# Substitutions in a minibinder against a Parcubacteria nucleotidyl transferase domain

The target was a polymerase nucleotidyl transferase domain-containing protein from the Parcubacteria group.

Target sequence: MSIDLETIKRKIAENKEYLLKTYGVEEIGVFGSFARGDQNAESDIDISVELNHDKVPVGLFEFAGMQFYLEDLLGRKVDLVTKTGIKPMIKDRILSQLVIV

Starting binder sequence: MSELEAVRRLLAIARRLDEGPLSAEERRDLKEEVRRIAGSQGDEELFNLMKRMIEDPERNKGIVRYMVDDFEIRLRELEAQ

Modelled complex:
């Protein structure tokens, strides 16, 4: 298995227009083990999004669907969060490692 | 059951999922509870999503958090009626 941060970034970048139009994604980034470079074969991909709910309403099923779409695209489990959904205690750490696509 | 009661119970479940790991017994009990709640509302899609979250909340933390927020919004709407 050779998926790495650069492959993840390329696959996401190729689909940014779809994510914007379908889910209102204004910003998308990678954090966690893939952003640090210490991932292993079982590592999940941690992805942060900023959504524009004024452009695209995103309810629970749409948000879950977006995570599942990214999992299918990347071939690996994704933990999708919004920036506002990141717990305050760890938010600075996550934002400091965030790799914007 | 009423939609209000269903959302209150679903929110309690979602908050429990957000709090930490479940024992095997808890997973079984919560799946059965969600089955009854979703069945009372005729919502198979909700049951399937909740079941998936109960089976592995740690690998779906973002969805669980979004779910808490979504149910809180819905609860406020129902209580304002």

All structures and binding outcomes described here were computed, not measured.

## Helices 3 and 4 of the binder

The first step, Met50Ile, was a predicted downgrade to binding relative to the starting design, which served as the template. Neither side chain at this helix 3 position made a steady contact with the target. Elsewhere, binder Lys61 gained a salt bridge to target Asp79, but binder Asn60 lost its hydrogen bonds to target Gln67 and Lys77, and binder Phe71 left target Leu60. The effect was presumably indirect.

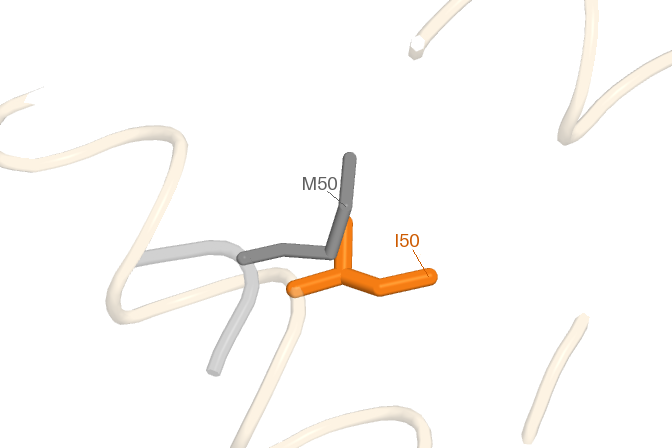
Met50Ile, with the old side chain in gray and the new in orange; target residues, blue in the close-ups, are too distant to appear here. Each close-up shows one of several predicted models, with close polar atoms joined by dashes; the text follows the consensus of the predictions, so the two can differ.

The Lys61Pro variant was expected to bind about as well as the template and was not adopted. Lysine and proline alike only grazed target Asp79, so this helix 4 side chain probably had little to lose.

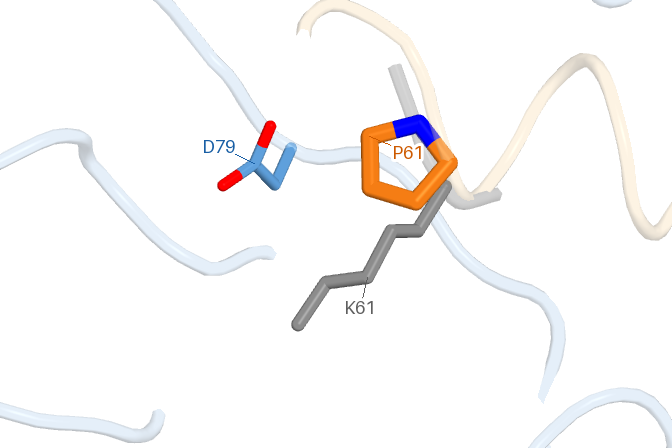
Lys61Pro beside target Asp79.

Arg52Asn pushed predicted binding downward. The arginine in helix 3 had rested against target Phe68, whereas asparagine found no lasting partner, probably because it was too short to reach the ring. Binder Asn60 also lost its hydrogen bonds to the target.

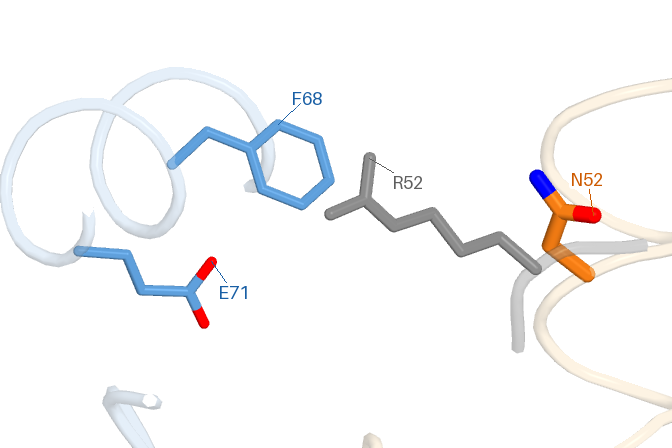
Arg52Asn with target Phe68 and Glu71.

When Leu49Trp was introduced, the computed verdict for binding was severe impairment. The leucine in helix 3 had fitted against target Leu60, Phe61 and Ala64. Tryptophan kept the latter two but exchanged target Leu60 for Phe68, while binder Leu46 and Asn60 lost contacts. The bulky indole may have disturbed how the helices sat on this hydrophobic patch.

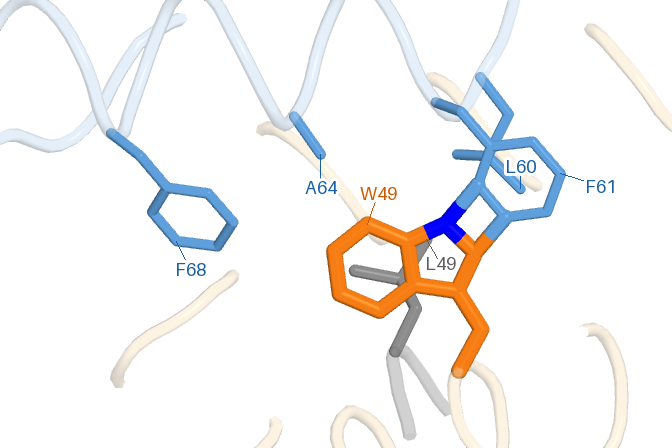
Leu49Trp with target Leu60, Phe61, Ala64 and Phe68.

Arg52Ile amounted to a downgrade in modelled binding. Like asparagine, isoleucine failed to hold the contact with target Phe68, and the binder's hydrogen bonds to target Lys77 and Asp79 disappeared. Since polar and hydrophobic replacements both fell short, arginine's reach seemed to matter.

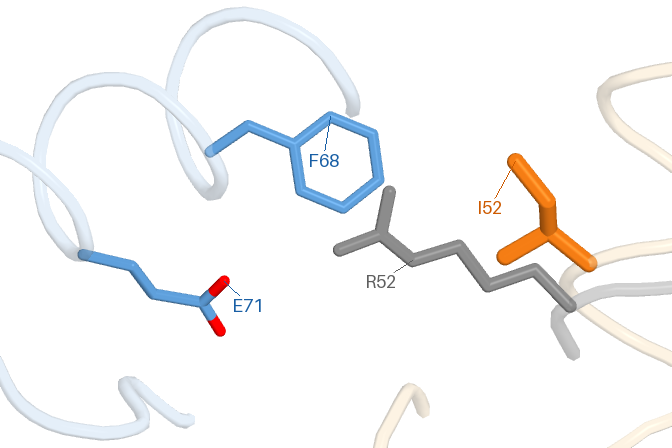
Arg52Ile with target Phe68 and Glu71.

## The start of helix 4

The Arg59Lys variant was predicted to leave the binder about as able to bind as before. Lysine preserved the salt bridge to target Asp44 and the packing against target Lys77, and added a backbone hydrogen bond to the latter. The template stayed unchanged.

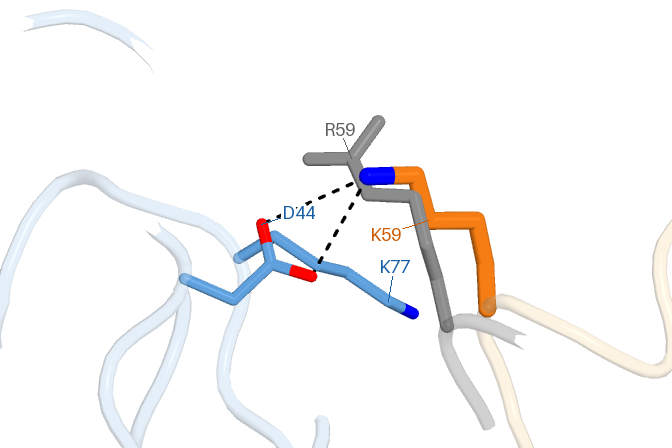
Arg59Lys with target Asp44 and Lys77.

Arg59Gln moved computed binding essentially nowhere and was set aside. Glutamine still lay against target Lys77 but could not form the salt bridge to target Asp44, which suggested that this charge pair contributed little.

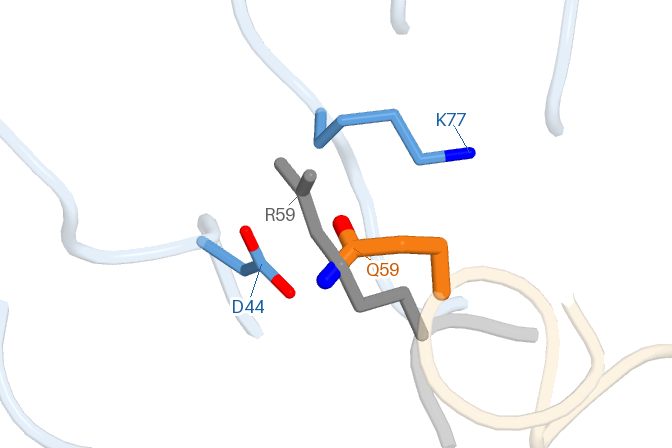
Arg59Gln with target Asp44 and Lys77.

With Asn60Trp, the predicted verdict for binding was improvement, and the variant became the template. Asparagine's hydrogen bonds to target Gln67 and Lys77 gave way to tryptophan packing against target Phe68. Covering that aromatic ring with a broad nonpolar surface plausibly outweighed the lost polar contacts.

Its neighbours adjusted too. Binder Arg59 now formed a salt bridge with target Glu71, although near the like charge of target Lys77, and binder Lys61 settled against target Asp79. Binder Ile63 left target Phe68, and binder Gly62 lost its backbone hydrogen bond to target Asp79.

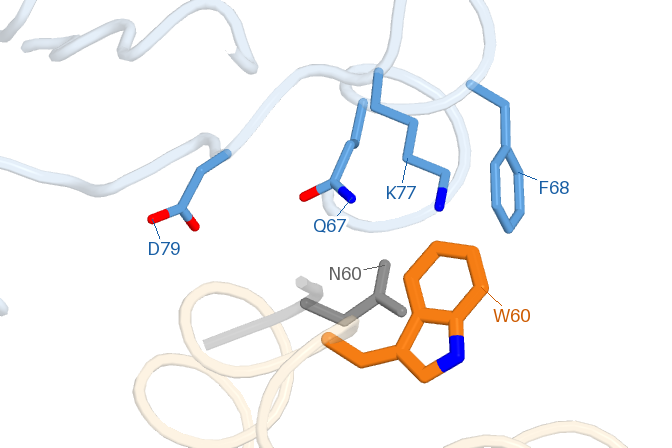
Asn60Trp with target Gln67, Phe68, Lys77 and Asp79.

## Along helix 4 to the patch around target Leu60

Arg59Asp and Asp70Ile together were a large predicted downgrade to binding. Binder Asp59 paired with target Lys77 in place of arginine's bridge to target Glu71. Binder Ile70 packed against target Leu60, which aspartate had only brushed. These contacts looked reasonable and did not explain the drop, although binder Ile63 and Tyr66 each lost some packing. Neither substitution could be blamed alone.

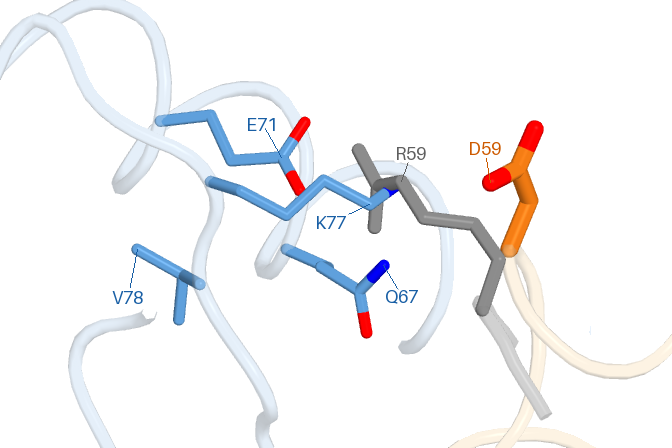
Arg59Asp with target Gln67, Glu71, Lys77 and Val78.

The variant carrying Arg65Gln and Tyr66His was expected to be far less able to bind, and it could not be placed reliably on the target. In the template, binder Arg65 touched target Gly85. Binder Tyr66 nestled among target Leu51, Val58, Gly59, Leu60, Phe63 and Thr82, with a hydrogen bond to the Val58 backbone. The smaller, more polar histidine probably suited that site poorly, but its effect was not isolated.

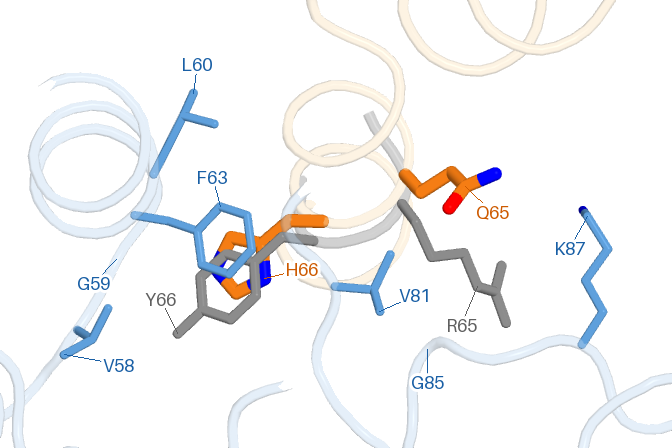
Arg65Gln and Tyr66His with target residues including Val58, Leu60, Phe63, Gly85 and Lys87.

Leu46Met with Tyr66Thr drove predicted binding sharply downward, again without a dependable bound arrangement. Binder Leu46 in helix 3 had only skimmed target Leu60 and Phe61, so loss of the tyrosine ring was the likelier cause, though the methionine could have contributed.

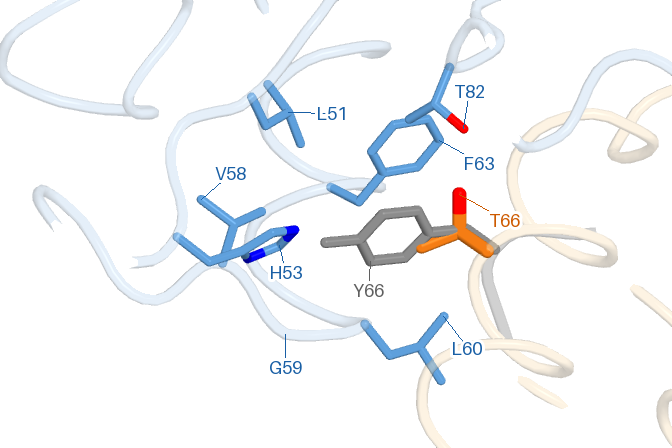
Tyr66Thr overlaid on the template's pose, with target residues including Val58, Leu60, Phe63 and Thr82.

When Glu45Arg and Asp70Tyr were introduced, the computed verdict for binding was improvement, and both joined Trp60 in the template. Binder Arg45 in helix 3 lay against target Phe61, as glutamate had. Binder Tyr70 covered target Gly59 and Leu60, which aspartate had scarcely reached.

Binder Phe71 regained target Leu60 and binder Gly62 recovered its hydrogen bond, while binder Tyr66 gave up packing against target Val58, Gly59 and Leu60. A ring plausibly suited this nonpolar patch better than a carboxylate, but the gain could be credited only to the pair.

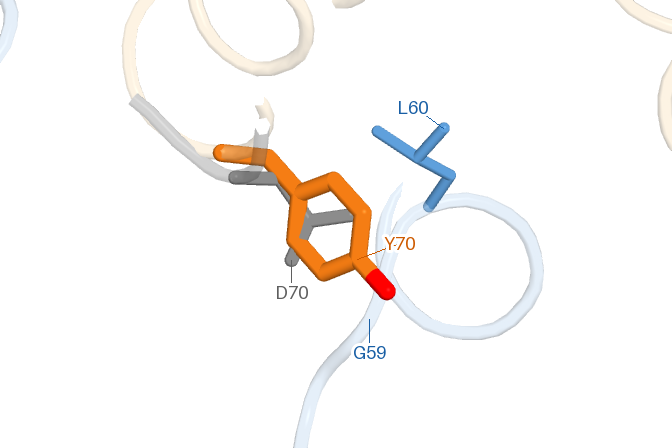
Asp70Tyr with target Gly59 and Leu60.

## The interface edges and the helices behind them

Leu46Glu registered as a downgrade in predicted binding. Leucine had made glancing contact with target Leu60 and Phe61, and glutamate kept only a light touch on Phe61. A charge beside these hydrophobic residues may have been costly even without close packing.

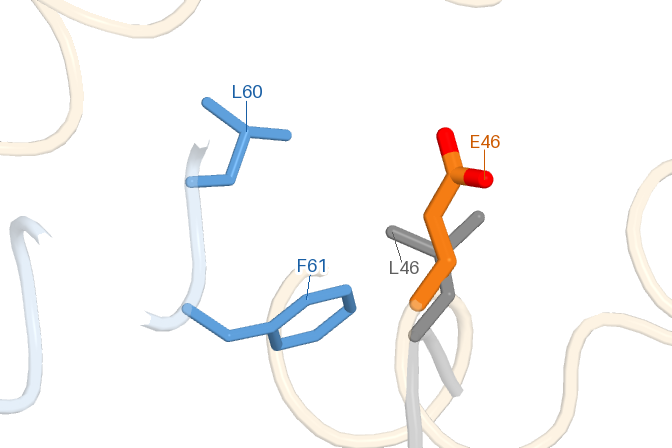
Leu46Glu with target Leu60 and Phe61.

Combining Arg59Lys and Trp60Ser was predicted to leave the binder much less able to bind. Lysine stayed against target Lys77 and made a backbone hydrogen bond to target Gln67, but lacked the bridge to target Glu71. Serine lost target Phe68 and found no stable replacement. Arg59Lys alone had been neutral, albeit on the earlier template, which pointed to removal of the tryptophan as the main cause.

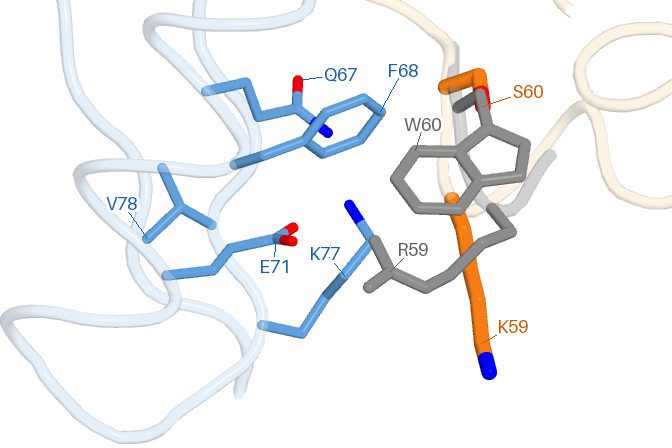
Arg59Lys and Trp60Ser with target Gln67, Phe68, Glu71, Lys77 and Val78.

Glu33Leu sent modelled binding steeply downward, and no trustworthy complex emerged. The glutamate in helix 2 had no persistent target contact, so the interface offered no explanation. An effect on the binder's own fold was possible.

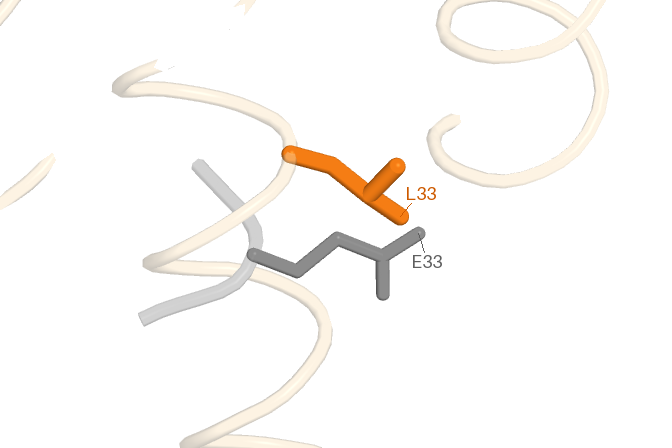
Glu33Leu overlaid on the template's pose, with no target residue near enough to draw.

For Leu4Glu, the predicted verdict for binding was essentially no change, and the template was retained. Neither residue at this helix 1 position engaged the target. A new contact between binder Arg65 and target Lys87 brought no evident benefit.

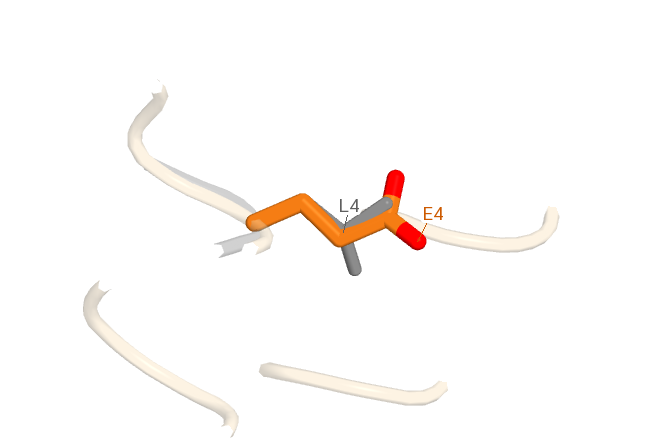
Leu4Glu, with no target residue near enough to draw.

Leu46Gln with Trp60Pro represented a large downgrade in computed binding. Glutamine packed more closely against target Leu60 than leucine had, but proline left target Phe68 and only brushed target Gln67 and Asp79. Binder Arg59 also lost its bridge to target Glu71. The result was consistent with a need for tryptophan at binder position 60, although the two substitutions were not separated.

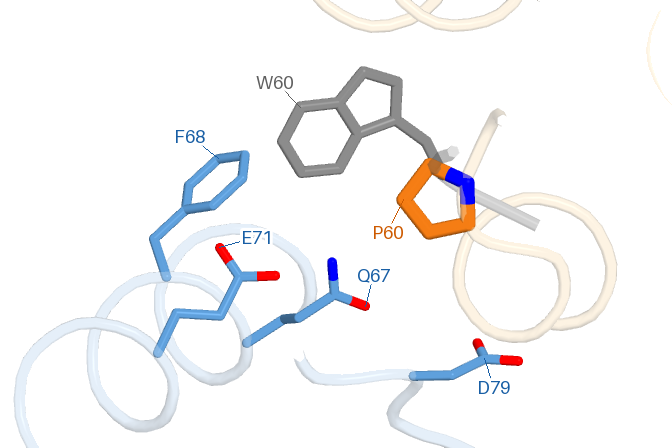
Trp60Pro with target Gln67, Phe68, Glu71 and Asp79.

## The whole interface

The best design carried Glu45Arg, Asn60Trp and Asp70Tyr. It was predicted to bind better than the starting design, and its interface was modelled with confidence.

Final binder sequence: MSELEAVRRLLAIARRLDEGPLSAEERRDLKEEVRRIAGSQGDERLFNLMKRMIEDPERWKGIVRYMVDYFEIRLRELEAQ

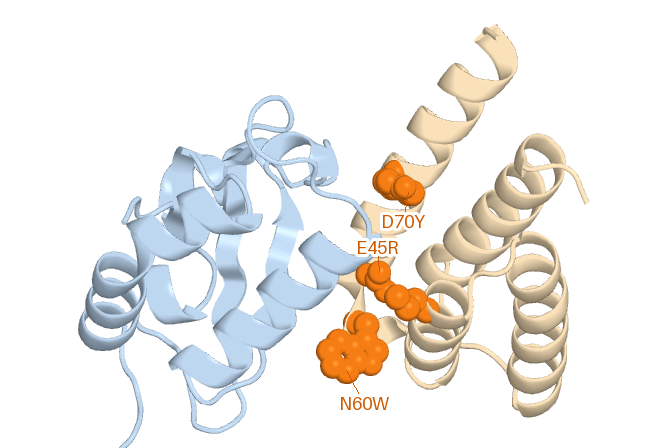
The final complex, with the target in pale blue, the binder in pale orange and the side chains that differ from the start as orange spheres.

The predictions favored a binder that covered the target's hydrophobic surface at Leu60, Phe61, Phe63 and Phe68. The clearest gain came from tryptophan at binder position 60, against target Phe68. Paired substitutions also supported tyrosine at position 66, hydrogen bonded to the target Val58 backbone, and tyrosine at 70 together with arginine at 45. Binder Ile63, Met67 and Phe71 added nonpolar packing but were never varied. On helix 3, the predictions preferred leucine over tryptophan at 49 and the long arginine side chain at 52. Position 59 accepted arginine, lysine or glutamine in the starting design.

The predictions disfavored smaller replacements for binder Arg52, negative charge at position 46 and, in paired substitutions, removal of Trp60 or Tyr66. They also favored keeping binder Glu33 and Met50, since lacking a target contact did not make a residue safe to change.